Reshaping a minibinder for an LprI-like domain

The target is a lysozyme inhibitor LprI-like N-terminal domain-containing protein from Azospirillaceae, possibly just one domain of it.

Target sequence: MSGARKEPNMRCLSAMMLVILFGITPAYADDCENAVDQAAMNTCAAEAYAQADKQLNERYKEVMATLDPARQDALKQAQRDWIKYRDSHCKAEAAAVQGGTMYGAVLNACLAETTKDRVEKLK

Starting binder, 91 residues: MIKKGLKRAIKFIVQFIKQKAMQAAFEPGGSPEDALKEVKEKIEDFFSHLKEQSEKVEELKEKIKKVLKDEKLDPLQKMMKALKLFQEFIK

Computed backbone of the complex, before any changes:
């Protein structure tokens, strides 16, 4: 009998699926996971890049302090070239959506990830 | 092999859909119809500016279009099915 199918309403079923998906994601209960509009996503990505850039500057100074002058000169040049590469590379990645509302977020997410990777390589 | 710029953009689309669907389902006064409208606009912005024209992207676009036009699906179901299509594309 059709009347016996007291199935969860469509809203209830959809909510259960959302809970499952939400429950398995990492708890980014801070800035980025709760960004719901494009401006908030752009801001969160820009802050992630700013933090990574600060970490890179700190690591660069730490490594420089351990080097003799010739190696300092070499690292300074390598870092300058790497920054040019990073900026060009991330512009190329973001070009995938150039002109769209997501451009800034894609650019800054690339800059943040690439910069974090560089901090790890400057050990 | 999916280019990293496309993958990043789709990760943002996935985040956007998740958040809009959660708000519509769980927040007081949530409107699944309004959330779906915003999701559709974001998806249209994405595809209209996307520079990649691979066969896989065109297949994704057609699958998303089919889901969003399916009159048998309610707004939350449409958002959840579109979400899964984007997630599968970037796996």
């Amino acid at each position: 009998m059709s009347g016996a199918r007291k199935e969860p309403n469509m809203r209830c079923l959809s909510a259960m699926m959302l809970v499952i998906l939400f429950g398995i994601t990492p708890a980014y209960a801070d800035d980025c996971e709760n960004a719901v509009d494009q401006a908030a996503m752009n801001t969160c990505a820009a802050e992630a890049y700013a933090q990574a850039d600060k970490q890179l500057n700190e690591r660069y100074k730490e490594v420089m302090a351990t080097l003799d002058p010739a190696r300092q000169d070499a690292l300074k040049q390598a870092q300058r070239d790497w920054i040019k590469y990073r900026d060009s590379h991330c512009k190329a990645e973001a070009a995938a959506v150039q002109g769209g509302t997501m451009y800034g977020a894609v650019l800054n997410a690339c800059l943040a990830e690439t910069t974090k990777d560089r901090v790890e390589k400057l050990k | 092999m999916i280019k990293k710029g496309l993958k990043r953009a789709i990760k943002f689309i996935v985040q956007f859909i998740k958040q809009k669907a959660m708000q519509a389902a769980f927040e007081p006064g949530g409107s699944p119809e309004d959330a779906l409208k915003e999701v559709k606009e974001k998806i249209e912005d994405f595809f209209s500016h996307l520079k990649e024209q691979s066969e896989k992207v065109e297949e994704l676009k057609e699958k998303i279009k089919k889901v969003l036009k399916d009159e048998k699906l309610d707004p939350l179901q449409k958002m959840m099915k579109a979400l899964k299509l984007f997630q599968e594309f970037i796996k």

The binder lays its first helix across the target, with R8 forming salt bridges to target E93 and E113, and F12 resting on a nonpolar patch around target M41 and V106. Its second helix and the following loop meet the target's V97–T101 loop. Every structure and verdict on binding here is computed, not measured.

Each candidate makes replacements in the parent sequence, the best binder so far, and is compared with it.

Problem: Should I prioritize K4→W + A9→L + G30→N + Q77→F? Binder K4 packs on target E93, A9 grazes target V97, M102 and V106, and the others make no steady contact.

Solution: No, predicted binding falls sharply. No reliable pose emerges, so the cause is unclear, though leucine may crowd the space alanine occupies.

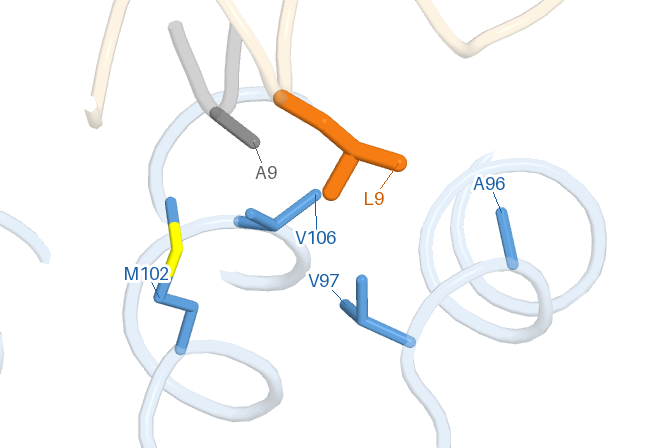
A9→L beside target A96, V97, M102 and V106, with the old side chain gray, the new one orange and target residues blue. The close-ups each come from a single predicted structure, whose polar contacts are dashed; only those that persist from model to model count as bonds in the text.

Problem: Does K4→R + F12→E + F16→M + L76→E strengthen, weaken or preserve binding? Binder K4 touches target E93, F12 the nonpolar patch, F16 target D37 and M41, and L76 target R11.

Solution: It weakens binding greatly, by this estimate. R4 gains a salt bridge to target E93, but E12 loses target M41 and A109, M16 loses target D37, and E76 makes no steady contact. Charge on a nonpolar patch is a plausible cost.

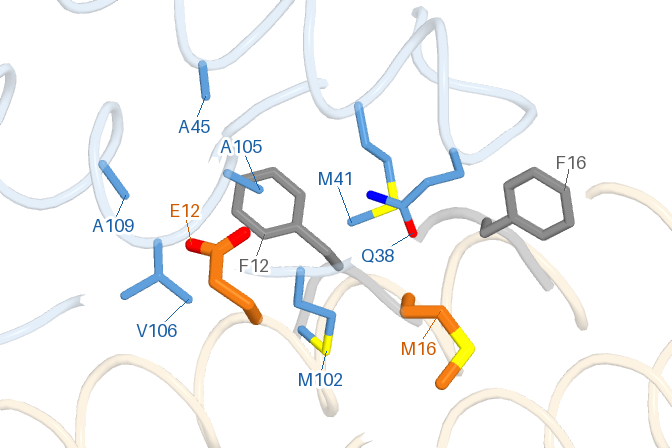
F12→E + F16→M near target M41, M102, A105, V106 and A109.

Problem: Is F12→L + Q19→G + L36→V + K51→Q deleterious? Binder F12 covers the patch, Q19 touches target N34 and V36, and L36 has no steady partner. K51 hydrogen-bonds to the backbone of target A96 and Q98.

Solution: No, it is predicted to be advantageous, and this becomes the parent sequence. L12 keeps the patch except target A109, G19 only brushes the target, and Q51 retains the backbone bond to target A96. Smaller side chains may seat the helix better, but no replacement can be credited alone.

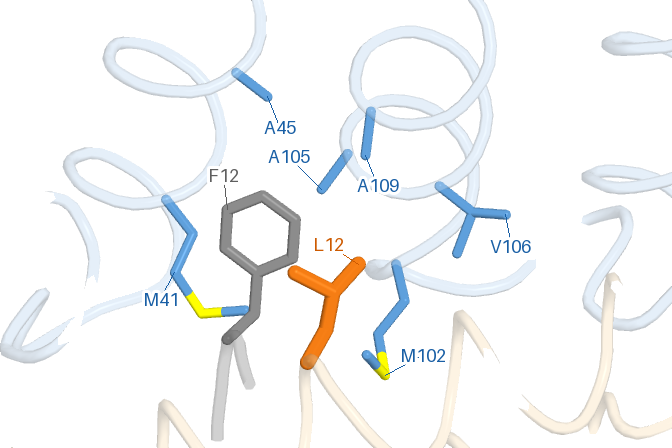
F12→L among target M41, M102, A105, V106 and A109.

Problem: Weaker or stronger with K4→L + Q15→A + F26→Y + L50→Y? Binder K4 meets target E93, Q15 hydrogen-bonds to target C32's backbone, F26 has no steady contact, and L50 skims target A96 and V97.

Solution: Much weaker, in the prediction. L4 adds target A92 and Y26 reaches target A15, while position 15 loses its hydrogen bond. Removing a positive charge beside target E93 may hurt, but the contacts do not settle the cause.

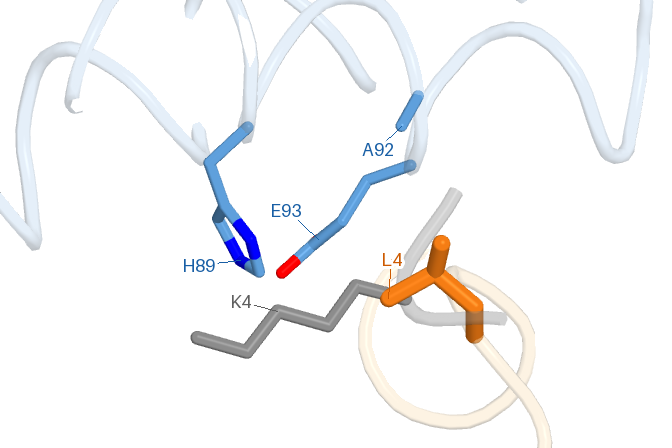
K4→L beside target H89, A92 and E93.

Problem: Is Q23→L worth synthesizing for tighter binding? Binder Q23 packs on target V36.

Solution: Probably not, as predicted binding is about unchanged, and the parent sequence stays. Leucine also packs on target V36, while binder F46 loses target M102. Making this contact more hydrophobic seems to offer little.

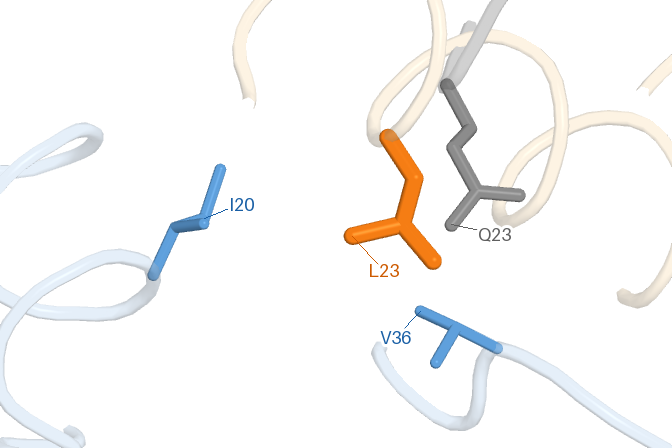
Q23→L with target I20 and V36.

Problem: Is L6→A + A9→G + L12→M + E27→W bad news? Binder L6 grazes target A96, A9 skims the patch, L12 sits on it, and E27 has no steady partner.

Solution: Yes, modelled binding suffers. M12 touches the same target residues as leucine, so the contacts explain little. Glycine at 9 may loosen the helix, and alanine at 6 may weaken the binder's own packing.

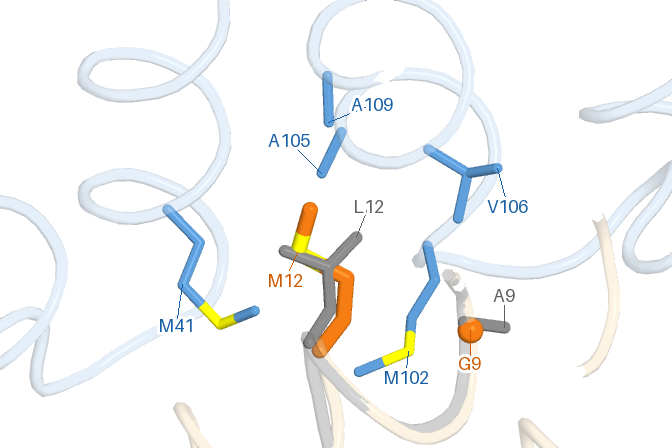
L12→M + A9→G near target M41, M102 and V106, with the old binder overlaid on the new pose.

Problem: Does R8→N + Q15→M + G19→L + Q51→P deserve priority? Binder R8 pairs with target E93 and E113, Q15 and Q51 bond to the backbone of target C32 and A96 respectively, and G19 brushes target N34–V36.

Solution: No, computed binding drops steeply, leaving no trustworthy pose. Asparagine cannot form arginine's salt bridges, and proline has no backbone NH to donate. Either could contribute.

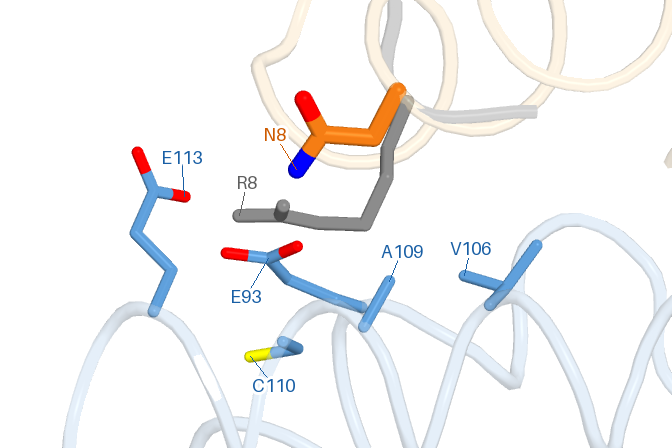
R8→N near target E93, V106 and E113, with the candidate overlaid on the parent's pose.

Problem: What is your best estimate for D45→Y? Binder D45 packs on target T101 and hydrogen-bonds to its side chain and backbone.

Solution: It is predicted to weaken binding greatly. Tyrosine packs on target G100 and T101 without those bonds. Binder K42 and H49 also lose their bonds to target T101 and G99. This lone replacement suggests that the compact aspartate organizes a polar network along the loop.

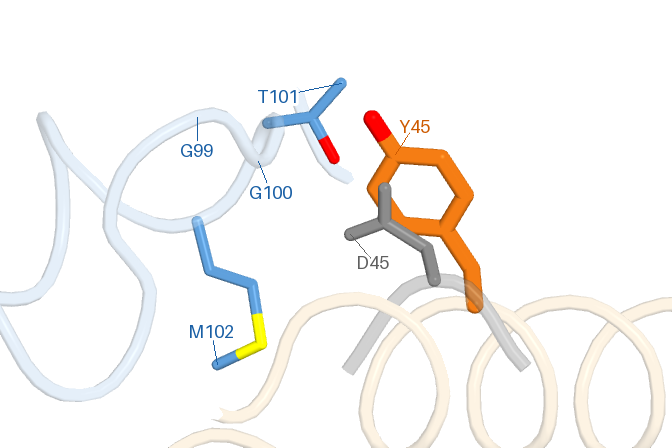
D45→Y against target G99, G100, T101 and M102.

Problem: Is Q15→Y + F16→M + K42→E + F46→W deleterious? Binder Q15 bonds to target C32, and F16 touches target D37 and M41. K42 hydrogen-bonds to target Q38 and T101, and F46 packs on target V97 and M102.

Solution: Yes, severely so in the model. Y15 rests on target E33, M16 keeps only target M41, and W46 retains its partners. E42 hardly reaches the target, and binder D45 loses its packing on target T101. Neighboring acids at 42 and 45 may unsettle this region.

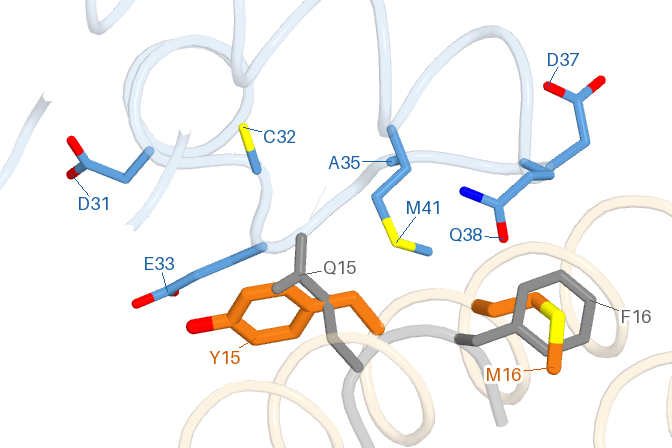
Q15→Y + F16→M near target C32, E33, D37 and M41.

Problem: Weaker or stronger with E58→D? Binder E58, in the third helix, has no steady target contact.

Solution: Neither, as predicted binding is about level, and the parent sequence stands. Aspartate also stays clear of the target and keeps the charge, which probably explains the tolerance.

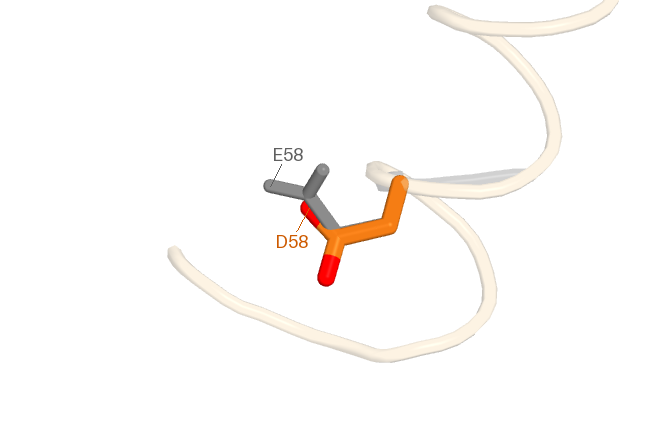
E58→D, with the old binder overlaid on the new pose and no target residue close enough to draw.

Problem: Is G5→S + G19→E + H49→V + Q51→N worth making? Binder G5 skims target E93, A96 and V106, and G19 skims target N34–V36. H49 packs on target G99 and G100 and bonds to the former's backbone, while Q51 bonds to target A96.

Solution: No, it is expected to bind far worse, and no dependable pose appears. Valine cannot supply histidine's side-chain hydrogen bond, and replacing the glycines may crowd the interface.

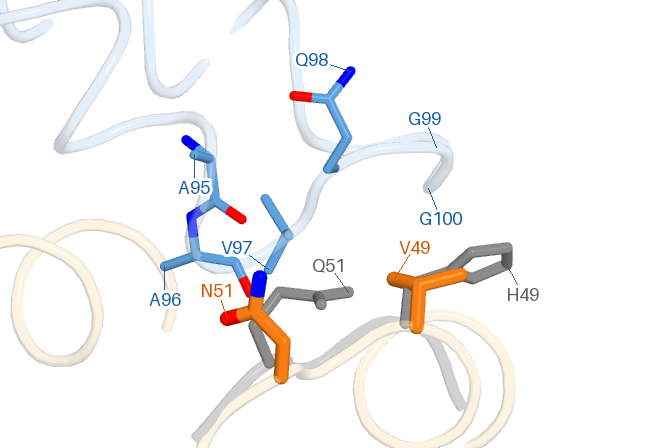
H49→V + Q51→N along target A95–G100, with the candidate overlaid on the parent's pose.

Problem: Is K4→R + L6→F + L12→E + F26→L bad news? Binder K4 touches target E93, L6 grazes target A96, L12 occupies the patch, and F26 has no steady partner.

Solution: Yes, predicted binding declines. E12 loses target V106, while the other positions' contacts are unchanged. Glutamate again looks ill-suited to the patch, although K4→R accompanies it both times.

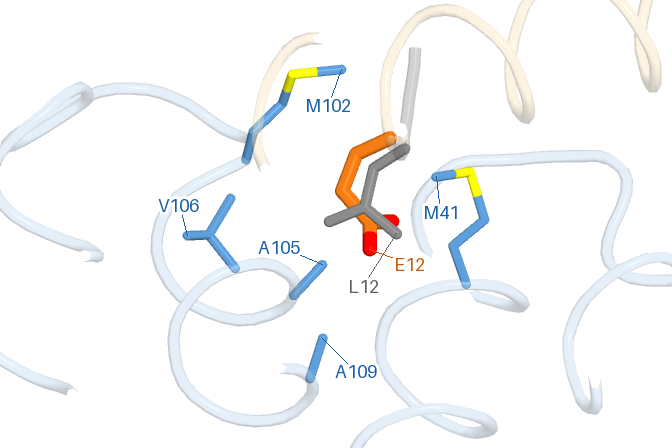
L12→E among target M41, M102, A105, V106 and A109.

Problem: Should I prioritize Q15→G + K20→A + E38→D + K42→L? Binder Q15 and K20 bond to the backbone of target C32 and V36 respectively, and E38 has no steady contact. K42 bonds to target Q38 and T101 and packs on target M102.

Solution: Yes, predicted binding rises, making this the parent sequence. Those hydrogen bonds disappear, but L42 packs on target Q38 and M102, and binder K18 gains a salt bridge to target E33. Nonpolar packing and less bulk along the first helix may together outweigh the losses.

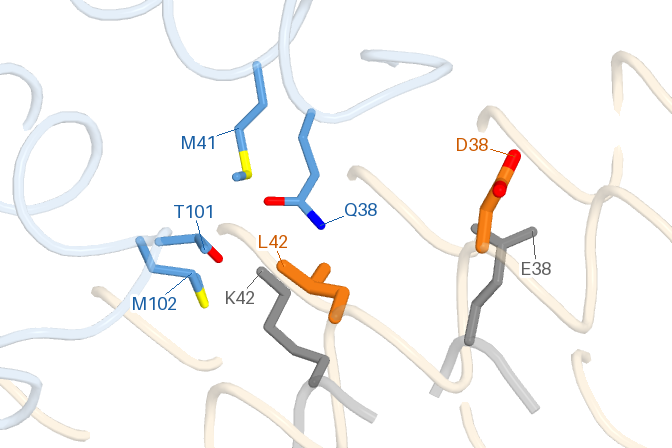
K42→L + E38→D near target Q38, M41, T101 and M102.

Problem: Does G19→Y + L42→Q + H49→A + M80→Y strengthen, weaken or preserve binding? Binder G19 brushes target E33, A35 and V36. L42 packs on target Q38 and M102, H49 bonds to target G99, and M80 touches target F22.

Solution: It weakens binding greatly, by this estimate. Y19 packs on target A35 and V36, Q42 bonds to target Q38, and packing grows around target F22. However, A49 loses the bond to target G99, and binder K18 loses its salt bridge. The added contacts apparently cannot compensate.

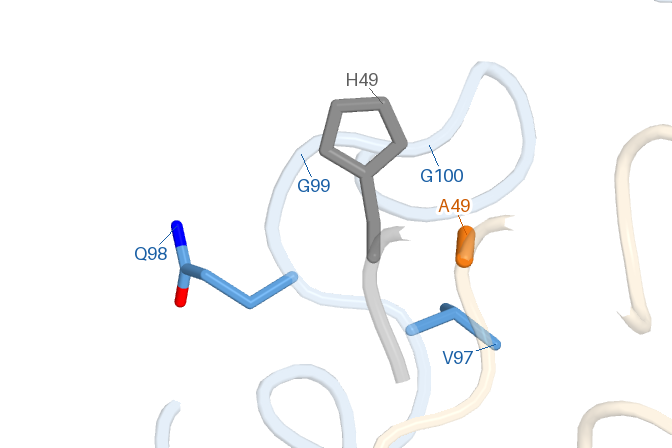
H49→A beside target V97, Q98, G99 and G100.

Problem: Is F16→P deleterious? Binder F16, within the first helix, packs on target V36, D37 and Q38.

Solution: No, it is predicted to help, and this becomes the parent sequence. Proline touches only target D37, and binder L12 loses target M102, but binder M1 now reaches target H89, A92 and E93. Proline often disrupts helices, yet here a bend or the loss of bulk may let this one settle better.

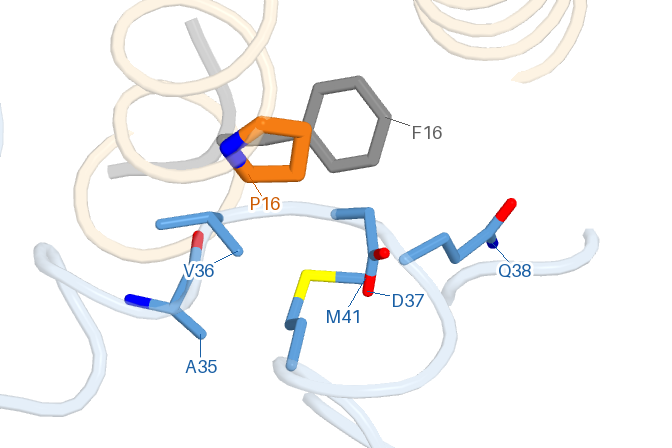
F16→P near target A35, V36, D37, Q38 and M41.

Problem: Weaker or stronger with L12→Y? Binder L12 packs on target C32, M41, A105 and V106.

Solution: Far weaker, in the prediction, with no credible pose. Phenylalanine fits here in the starting design, so the trouble may be tyrosine's hydroxyl, or less room for a ring after the intervening replacements.

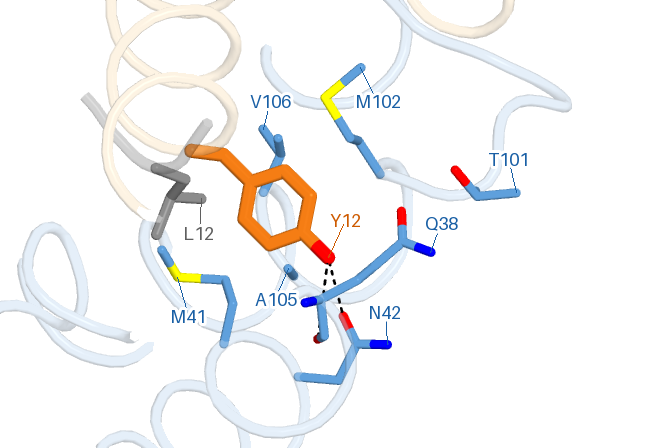
L12→Y among target Q38, M41, M102, A105 and V106.

Problem: Is G15→Q + P16→F + A20→K + Q51→K worth synthesizing? Binder G15 and Q51 form backbone-to-backbone bonds with target E33 and A96 respectively, P16 touches target D37, and A20 grazes target V36.

Solution: No, it is predicted to bind worse. These starting residues regain contacts with target V36, Q38 and Q98, but position 15 loses its backbone bond, and binder M1 loses target H89 and E93. The longer side chains may hold the helix away from its better seat.

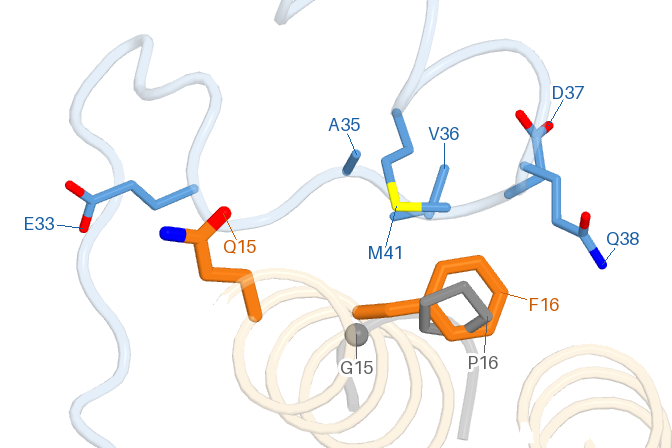
P16→F + G15→Q near target E33, V36, D37 and Q38.

The best design overall is therefore the F16→P candidate, which has a confidently modelled interface and is predicted to bind far better than the start. It carries F12→L + Q15→G + F16→P + Q19→G + K20→A + L36→V + E38→D + K42→L + K51→Q.

Final sequence: MIKKGLKRAIKLIVGPIKGAAMQAAFEPGGSPEDAVKDVKELIEDFFSHLQEQSEKVEELKEKIKKVLKDEKLDPLQKMMKALKLFQEFIK

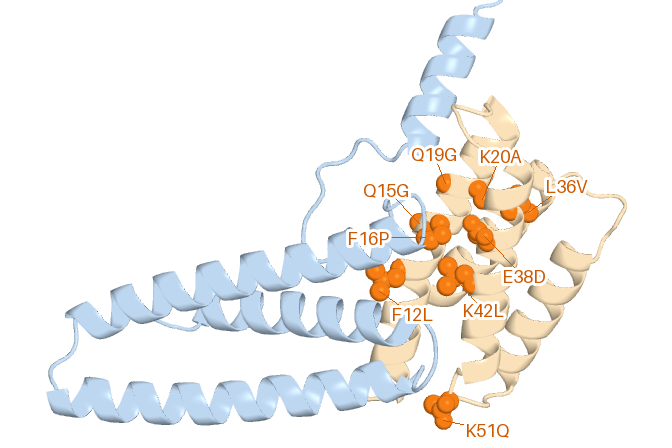
The whole final complex, with the target pale blue, the binder pale orange and side chains that differ from the start as orange spheres.

The predictions favor a binder with leucine at 12 on the patch around target M41, A105 and V106, and nonpolar residues at 13, 42 and 46 against target M102. They favor keeping binder R8 paired with target E93 and E113, binder D45 and H49 hydrogen-bonded to the target's G99–T101 stretch, and the backbone at 51 bonded to target A96. Facing target C32–D37, they favor proline at 16 and small residues at 15, 19 and 20.

They disfavor tyrosine at 12 or 45 most clearly, since those replacements are tested alone, as is the proline. Evidence from combined replacements also cautions against an acid at 12, bulk at 19, and removing R8 or H49. For this target, a close fit appears to count for more than extra contacts.